Target, a PepSY domain-containing protein from Paracoccaceae: MTRLLTSLTTFLTIITASAVHAEPNCGPRAAVIAHLADNFGESRQSIGMGQEGRVVEVFASPETGTWTITVTLPNGTTCLVAAGSAFELLAEAPTPGGTES
Starting binder, a nanobody and the first parent sequence: QVQLQESGGGLVQAGGSLRLSCAASGGDFSRLSLAWFRQAPGKAREFAAGIGWFLDSTDYEDSVKGRFTISRDNAKNTMYLQMNSLKPEDTAVYYCAAVRRQGFGVTYDESEFDYWGKGTQVTVSS

In silico complex, binder last:
């Protein structure tokens, strides 16, 4: 059974542990948070606890619309999962199971 | 839509130094992963140095590590390559390259890069 954090860990291993040259996508959590704040104005918008002590966080700047999703491993290493633009924080209720007719 | 333009190439004696610049336009430079590739006469174009956006982390081809320093200035939309202790083997056309990858990282393989400059010649005489 593939867990979300297990899948993210697999992606990070592929991205960061390669024998070829690659962009390092992991670092200490404090450095990641400072970098996102200082360079992109991004602050934490949400947090989710995954399995095995992994933490998934969403950072964003409502002013610029940039956003970054990270995963933090139990040892404090924080890795990039995804990033983009046009961030919107929504508070939608779950969609009912039918459509209007 | 990102356009890249290299400058700073030229002729330099072995042991000398040179600084290349890559100016970018047409998009958000601060979220680009950036690299320098080089193509020596009669050889394939190969990775020399790279810099990411997530932590500004750098990586270098082994033969240039310790001699070349890649950096970026997001306020100026410019990437730099400081080349010190130049050797005749460093003679090549140097290309700046960029990609707008929004997750999962970037390997510094040529096929991963979408935007390329036209290149600038660096010639190191012995």

Residues are numbered sequentially along each chain. The predicted site on the target combines helix residues (V32, H35, F40), strand residues (W67, T68, L80, A83) and nearby loop residues (P24, N25, E42). Much of it is nonpolar, with an acidic spot at E42. In the starting model, the binder's CDR2 lies at the center: W53 packs on the target's F40, L80 and A83, while F54 sits among N25, V32, T68, T70, C79 and L80. CDR1 contributes R31, which forms a salt bridge with E42, and CDR3 runs along H21 to E23. No experiment stands behind the effects on binding described here: they, like the structures, are computed from models of the interface.

## Candidate 1: F54I

What happens when F54, in the binder's CDR2, loses its aromatic ring and becomes isoleucine?

Prediction: The substitution is strongly damaging, and the parent sequence stays. F54 packs on the target's N25, V32, T68, T70, C79 and L80; I54 keeps only N25, V32 and L80, plus the backbone H-bond to H35. The smaller, non-aromatic side chain probably fills this site less well.

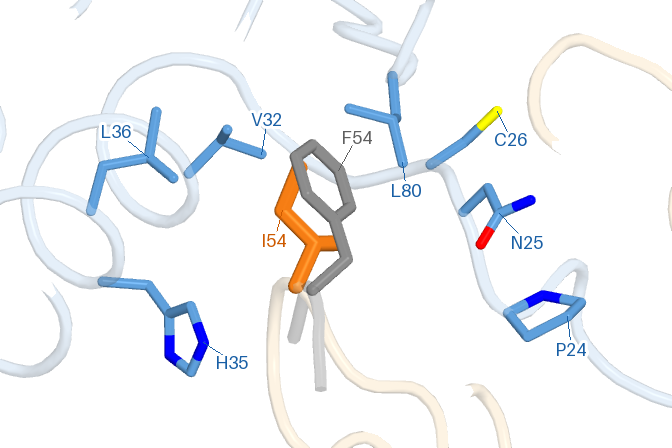
Close-up of F54I, with the old side chain gray, the new one orange, and the target's P24, N25, C26, V32, H35, L36 and L80 blue. These views use one predicted model apiece and draw its polar contacts as dashes; a bond that most other predictions lack is treated as absent in the text.

## Candidate 2: L55K

Next door in CDR2, can L55 give way to a long, positively charged lysine?

Prediction: This candidate is much less likely to bind, by the model, so the parent sequence is unchanged. L55 packs on the target's V32. The model does not place K55 reliably, so its new contacts are unknown, but a charge is likely a poor match for a nonpolar valine.

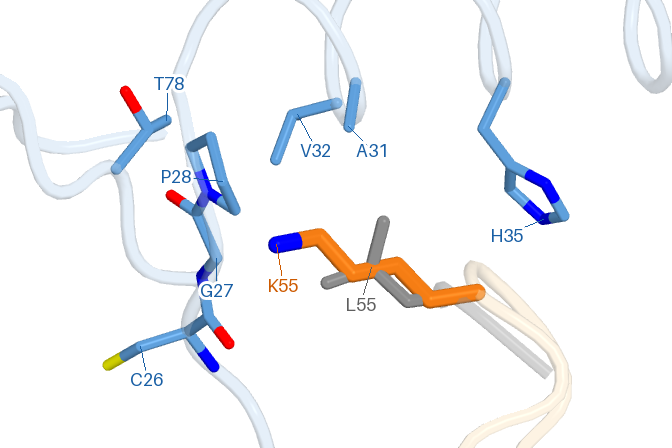
L55K laid onto the parent's pose, near the target's C26, G27, P28, A31, V32, H35 and T78.

## Candidate 3: L55P/F104Y

Two substitutions arrive together: L55P in CDR2 and F104Y in CDR3. Does the pair help?

Prediction: The pair is expected to be highly damaging, and the parent sequence remains. Before the change, L55 packs on the target's V32, while F104 only brushes N25 and V81. Neither new residue has a dependable placement. Losing leucine's side chain may contribute, but the two effects cannot be separated.

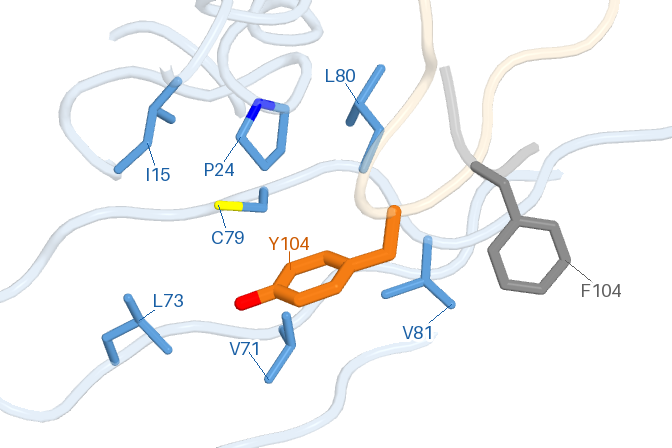
Close-up of F104Y, with the target's I15, P24, V71, L73, C79, L80 and V81.

## Candidate 4: Q102I

Q102 sits in CDR3. Would a nonpolar isoleucine serve better there?

Prediction: By the model, binding becomes far less likely; the parent sequence holds. Q102 makes only glancing contact with the target's A83 and G84, and I102 has no trustworthy position. So slight a starting contact does not explain so large a drop.

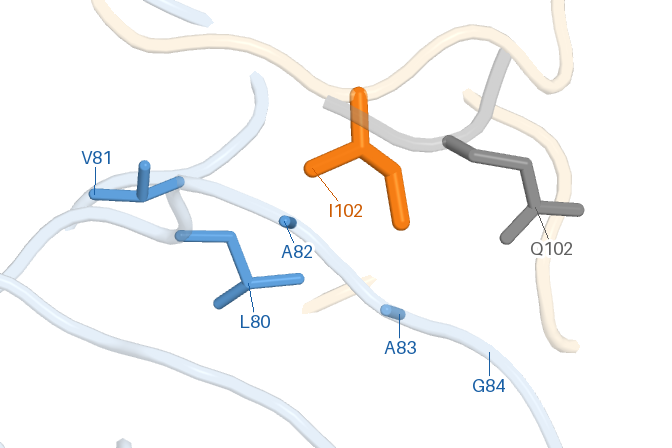
Close-up of Q102I, with the target's L80, V81, A82, A83 and G84.

## Candidate 5: F54N/D59Q

What if two CDR2 residues change at once, F54 to a small polar asparagine and D59 to an uncharged glutamine?

Prediction: Together they are predicted to be severely damaging, and neither is carried forward. F54 has its broad packing to lose; D59 packs on the target's H21, with side-chain H-bonds to H21 and to the backbone of A22. The new contacts are unresolved. Polar N54 plausibly suits the nonpolar surroundings poorly, though D59Q may share the blame.

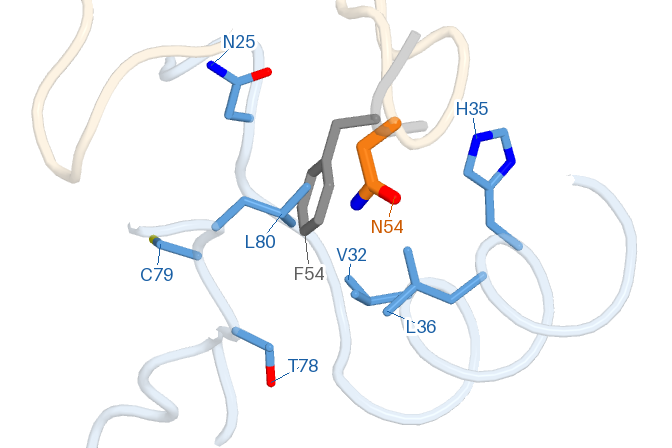
Close-up of F54N, with the target's N25, V32, H35, L36, T78, C79 and L80.

## Candidate 6: D56F/F104L

Here CDR2 gains an aromatic ring through D56F, while CDR3 loses one through F104L. How does the exchange come out?

Prediction: The candidate is less likely to bind, by the model, though the drop is smaller than in the earlier candidates. The parent sequence stays. F56 keeps D56's packing on the target's H35 and adds N39. L104 still grazes N25 but no longer V81, and F54 loses its packing on T70 and C79. That loss may matter, but its cause is not isolated.

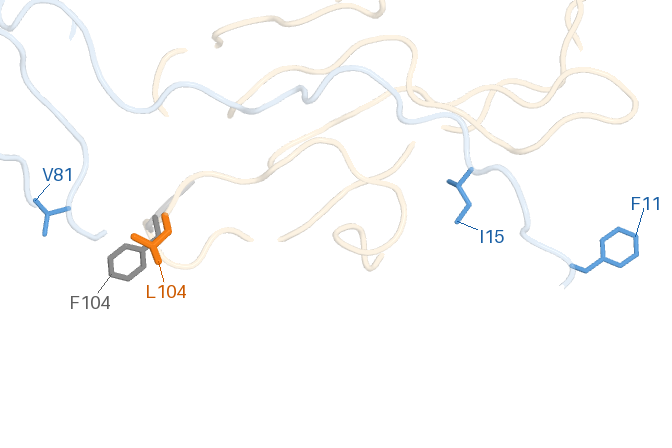
Close-up of F104L, with the target's F11, I15 and V81.

## Candidate 7: F54W

If an aromatic ring is wanted at CDR2 position 54, will the larger tryptophan do?

Prediction: The substitution is predicted to be badly damaging, leaving the parent sequence in place. F54 packs on six target residues, from N25 to L80, whereas W54 cannot be placed with any certainty. Tryptophan is aromatic but bulkier, so size probably matters here as well as the ring.

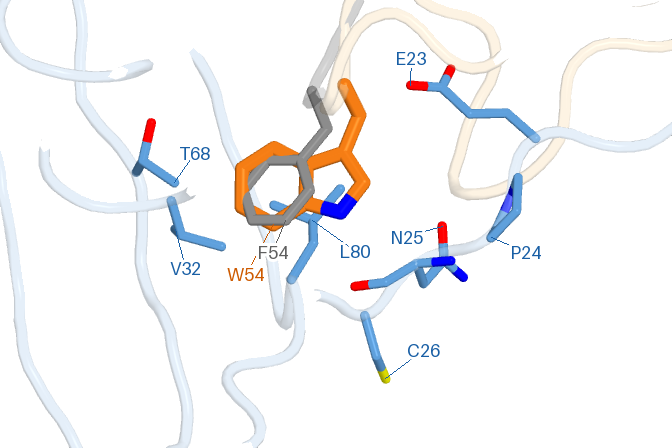
Close-up of F54W, with the target's E23, P24, N25, C26, V32, T68 and L80.

## Candidate 8: W53R

Can W53, in CDR2, be exchanged for a positively charged arginine?

Prediction: Binding is much less likely, by the model, and W53 is retained. It packs on the target's F40, L80 and A83, and its backbone H-bonds to E23 and H35. The contacts of R53 are uncertain, but a charged side chain is likely a weak substitute for a large aromatic one on this nonpolar patch.

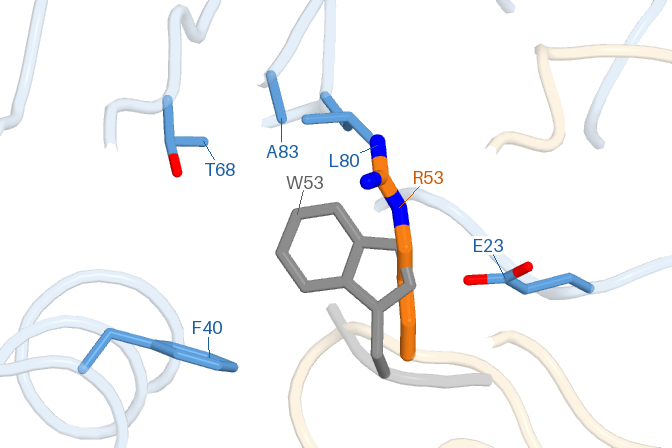
W53R laid onto the parent's pose, near the target's E23, F40, T68, L80 and A83.

## Candidate 9: Y108K

At the far end of CDR3, what does replacing aromatic Y108 with lysine do?

Prediction: It is expected to be heavily damaging, and the parent sequence stands. Y108 packs on the target's H21, A22 and E23 and shares a backbone-to-backbone H-bond with H21. K108 has no reliable placement. The lost aromatic packing is one possible reason, no more.

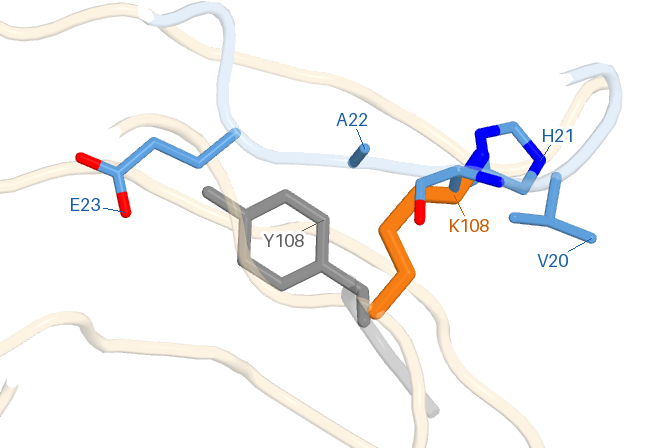
Y108K laid onto the parent's pose, near the target's V20, H21, A22 and E23.

## Candidate 10: G52H

G52, in CDR2, has no side chain. Is there room for histidine?

Prediction: The substitution is damaging, by the model, though not among the most severe; G52 stays. G52 just touches the target's E23, while H52 packs on N25. The binder also shifts: R31 loses its salt bridge with E42, and F47 its packing on H21. The added bulk may force that shift.

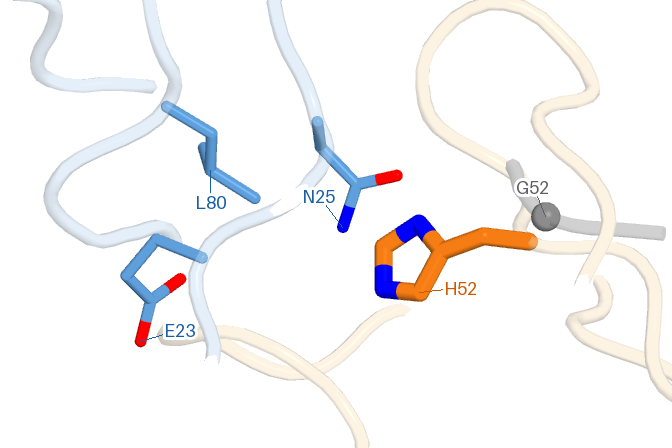
Close-up of G52H, with the target's E23, N25 and L80.

## Candidate 11: G52Q/W53M

Would two longer, flexible side chains work at neighboring CDR2 positions, with G52Q and W53M combined?

Prediction: This candidate is far less likely to bind, by the model, and the parent sequence continues. W53 brings packing on the target's F40, L80 and A83; G52 brings almost nothing. Neither new residue is placed clearly. Methionine is nonpolar but lacks the aromatic ring, a plausible cost, though G52Q is not ruled out as a cause.

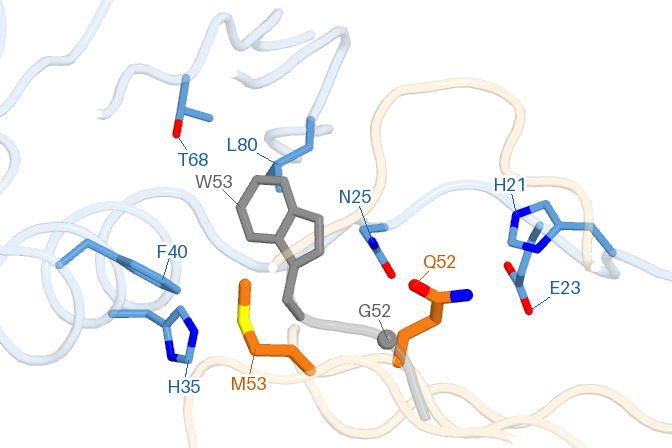
Close-up of W53M and G52Q, with the target's H21, E23, N25, H35, F40, T68 and L80.

## Candidate 12: Y108R

Back at CDR3 position 108, how does arginine compare with the tyrosine?

Prediction: The substitution is advantageous, and Y108R enters the parent sequence. R108 itself has no lasting target contact, so Y108's packing on H21, A22 and E23 is gone. Elsewhere, L55 gains packing and a backbone H-bond to the target's H35, and V106 packs on P24. These contacts do not explain why arginine succeeds where lysine, also positively charged, does not.

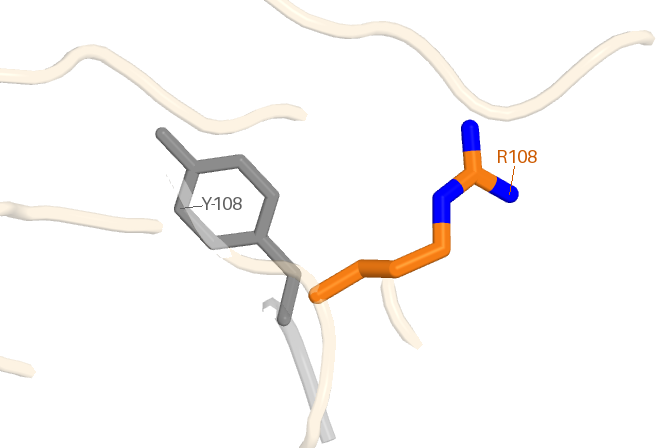
Y108R with the old binder laid onto the new pose; no target residue is close enough to be drawn.

## Candidate 13: L55G/Q102I

With R108 in place, what follows from removing the side chain of L55 in CDR2 and making Q102 nonpolar in CDR3?

Prediction: The pair is predicted to be very damaging, so neither substitution is kept. In this parent sequence, L55 packs on the target's C26, V32 and H35, and Q102 on A83 and G84. The replacements have no settled contacts. Glycine offers no side chain to pack, a likely cost, but the pair hides each share.

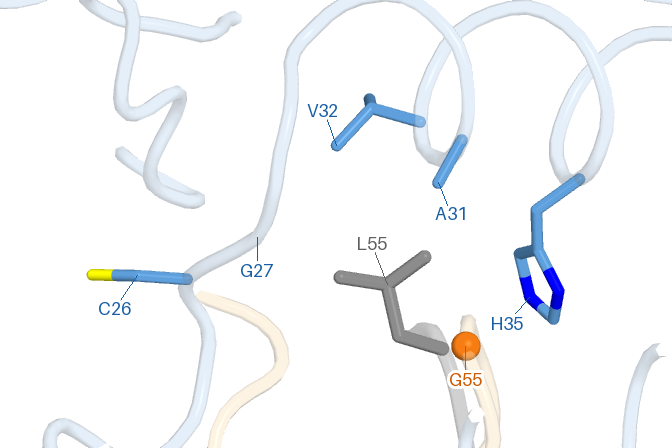
L55G laid onto the parent's pose, near the target's C26, G27, A31, V32 and H35.

## Candidate 14: V106T

V106 lies in CDR3. Is threonine, similar in size but more polar, a fair exchange?

Prediction: Binding is much less likely, by the model, and V106 remains. It packs on the target's P24 and its backbone H-bonds to N25; T106 holds neither contact steadily. The binder shifts too, and R31 loses its salt bridge with E42. Greater polarity may weaken the packing beside the proline.

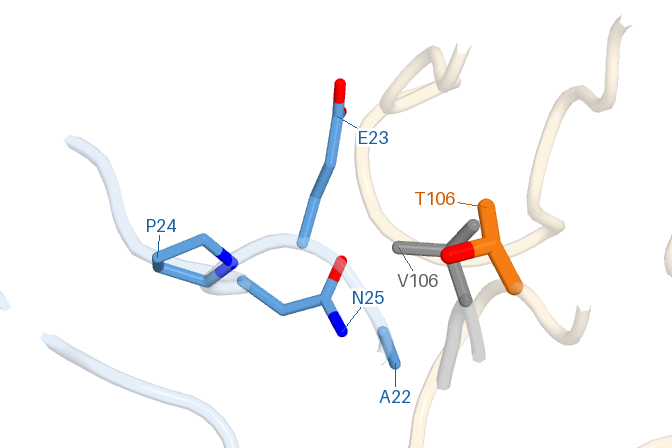
Close-up of V106T, with the target's A22, E23, P24 and N25.

## Candidate 15: R31Q/D56Y

Both substitutions remove a charge: R31Q in CDR1 and D56Y in CDR2. Can the interface afford that?

Prediction: The pair is advantageous, and both substitutions join the parent sequence. Q31 keeps the packing on the target's F40 but gives up the salt bridge with E42. R101, in CDR3, takes over that bridge and adds side-chain H-bonds to T68 and the backbone of W67. Y56 packs on H35 and N39. The new contacts may outweigh the losses, but the pair does not show which substitution helps.

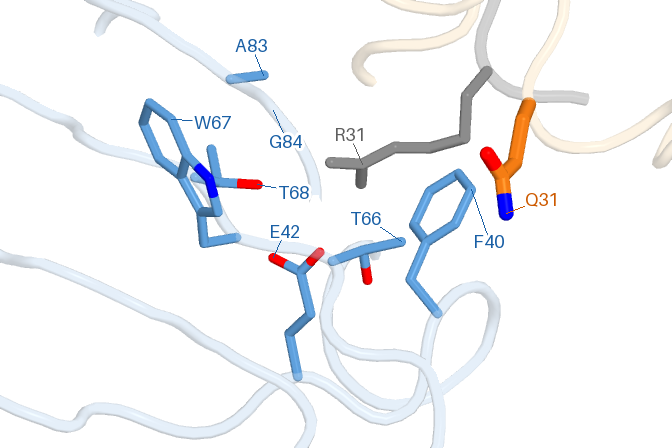
Close-up of R31Q, with the target's F40, E42, T66, W67, T68, A83 and G84.

## Candidate 16: R101D

Now the charge of CDR3 residue 101 is reversed, from arginine to aspartate. What does that do?

Prediction: The reversal is predicted to be profoundly damaging, and R101 stays. R101 has a salt bridge with the target's E42 and H-bonds to T68 and the backbone of W67. D101 has no clear placement, but its negative charge would likely repel E42.

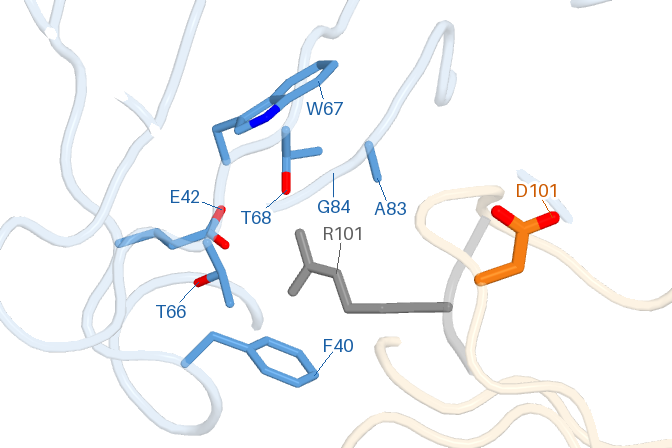
R101D laid onto the parent's pose, near the target's F40, E42, T66, W67, T68, A83 and G84.

## Candidate 17: L55D

Does a short, negatively charged aspartate work at CDR2 position 55?

Prediction: This candidate is far less likely to bind, by the model, and L55 is kept. L55 packs on the target's V32 and H35, with a backbone H-bond to H35. The contacts of D55 remain unclear; a charged side chain probably packs poorly against V32.

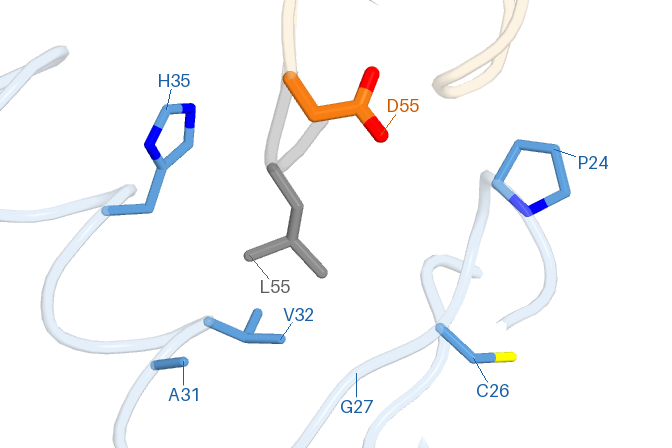
Close-up of L55D, with the target's P24, C26, G27, A31, V32 and H35.

## The final design

The best design overall carries Y108R, R31Q and D56Y, and is predicted to be far more likely to bind than the starting one.

Final binder: QVQLQESGGGLVQAGGSLRLSCAASGGDFSQLSLAWFRQAPGKAREFAAGIGWFLYSTDYEDSVKGRFTISRDNAKNTMYLQMNSLKPEDTAVYYCAAVRRQGFGVTRDESEFDYWGKGTQVTVSS

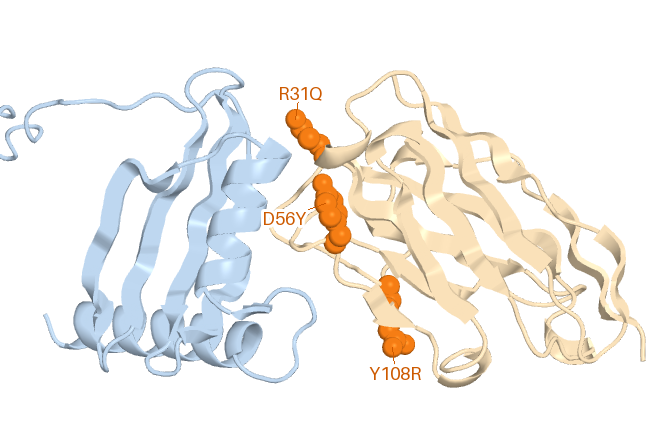
The whole final complex, with the target pale blue, the binder pale orange, and the side chains that differ from the start shown as orange spheres.

## What this target wants from a binder

The predictions favor a nonpolar CDR2 core. Position 53 favors tryptophan against the target's F40, L80 and A83, and position 54 favors phenylalanine specifically: isoleucine and tryptophan each fail alone. Position 55 favors leucine beside V32 and H35, and both charged replacements are damaging. G52 is best left small.

In CDR3, V106 suits P24 better than threonine does, and R101 answers the acidic E42 once position 31 is glutamine. A negative charge at 101 is to be avoided. Q102 is better kept than made isoleucine, and arginine is favored at 108, both for reasons the contacts leave open.

Some questions remain. Tyrosine at 56 is favored only alongside R31Q, and phenylalanine there appears only in a less favorable pair. Changes at D59 and F104 were likewise never tested alone, so their own effects are unknown.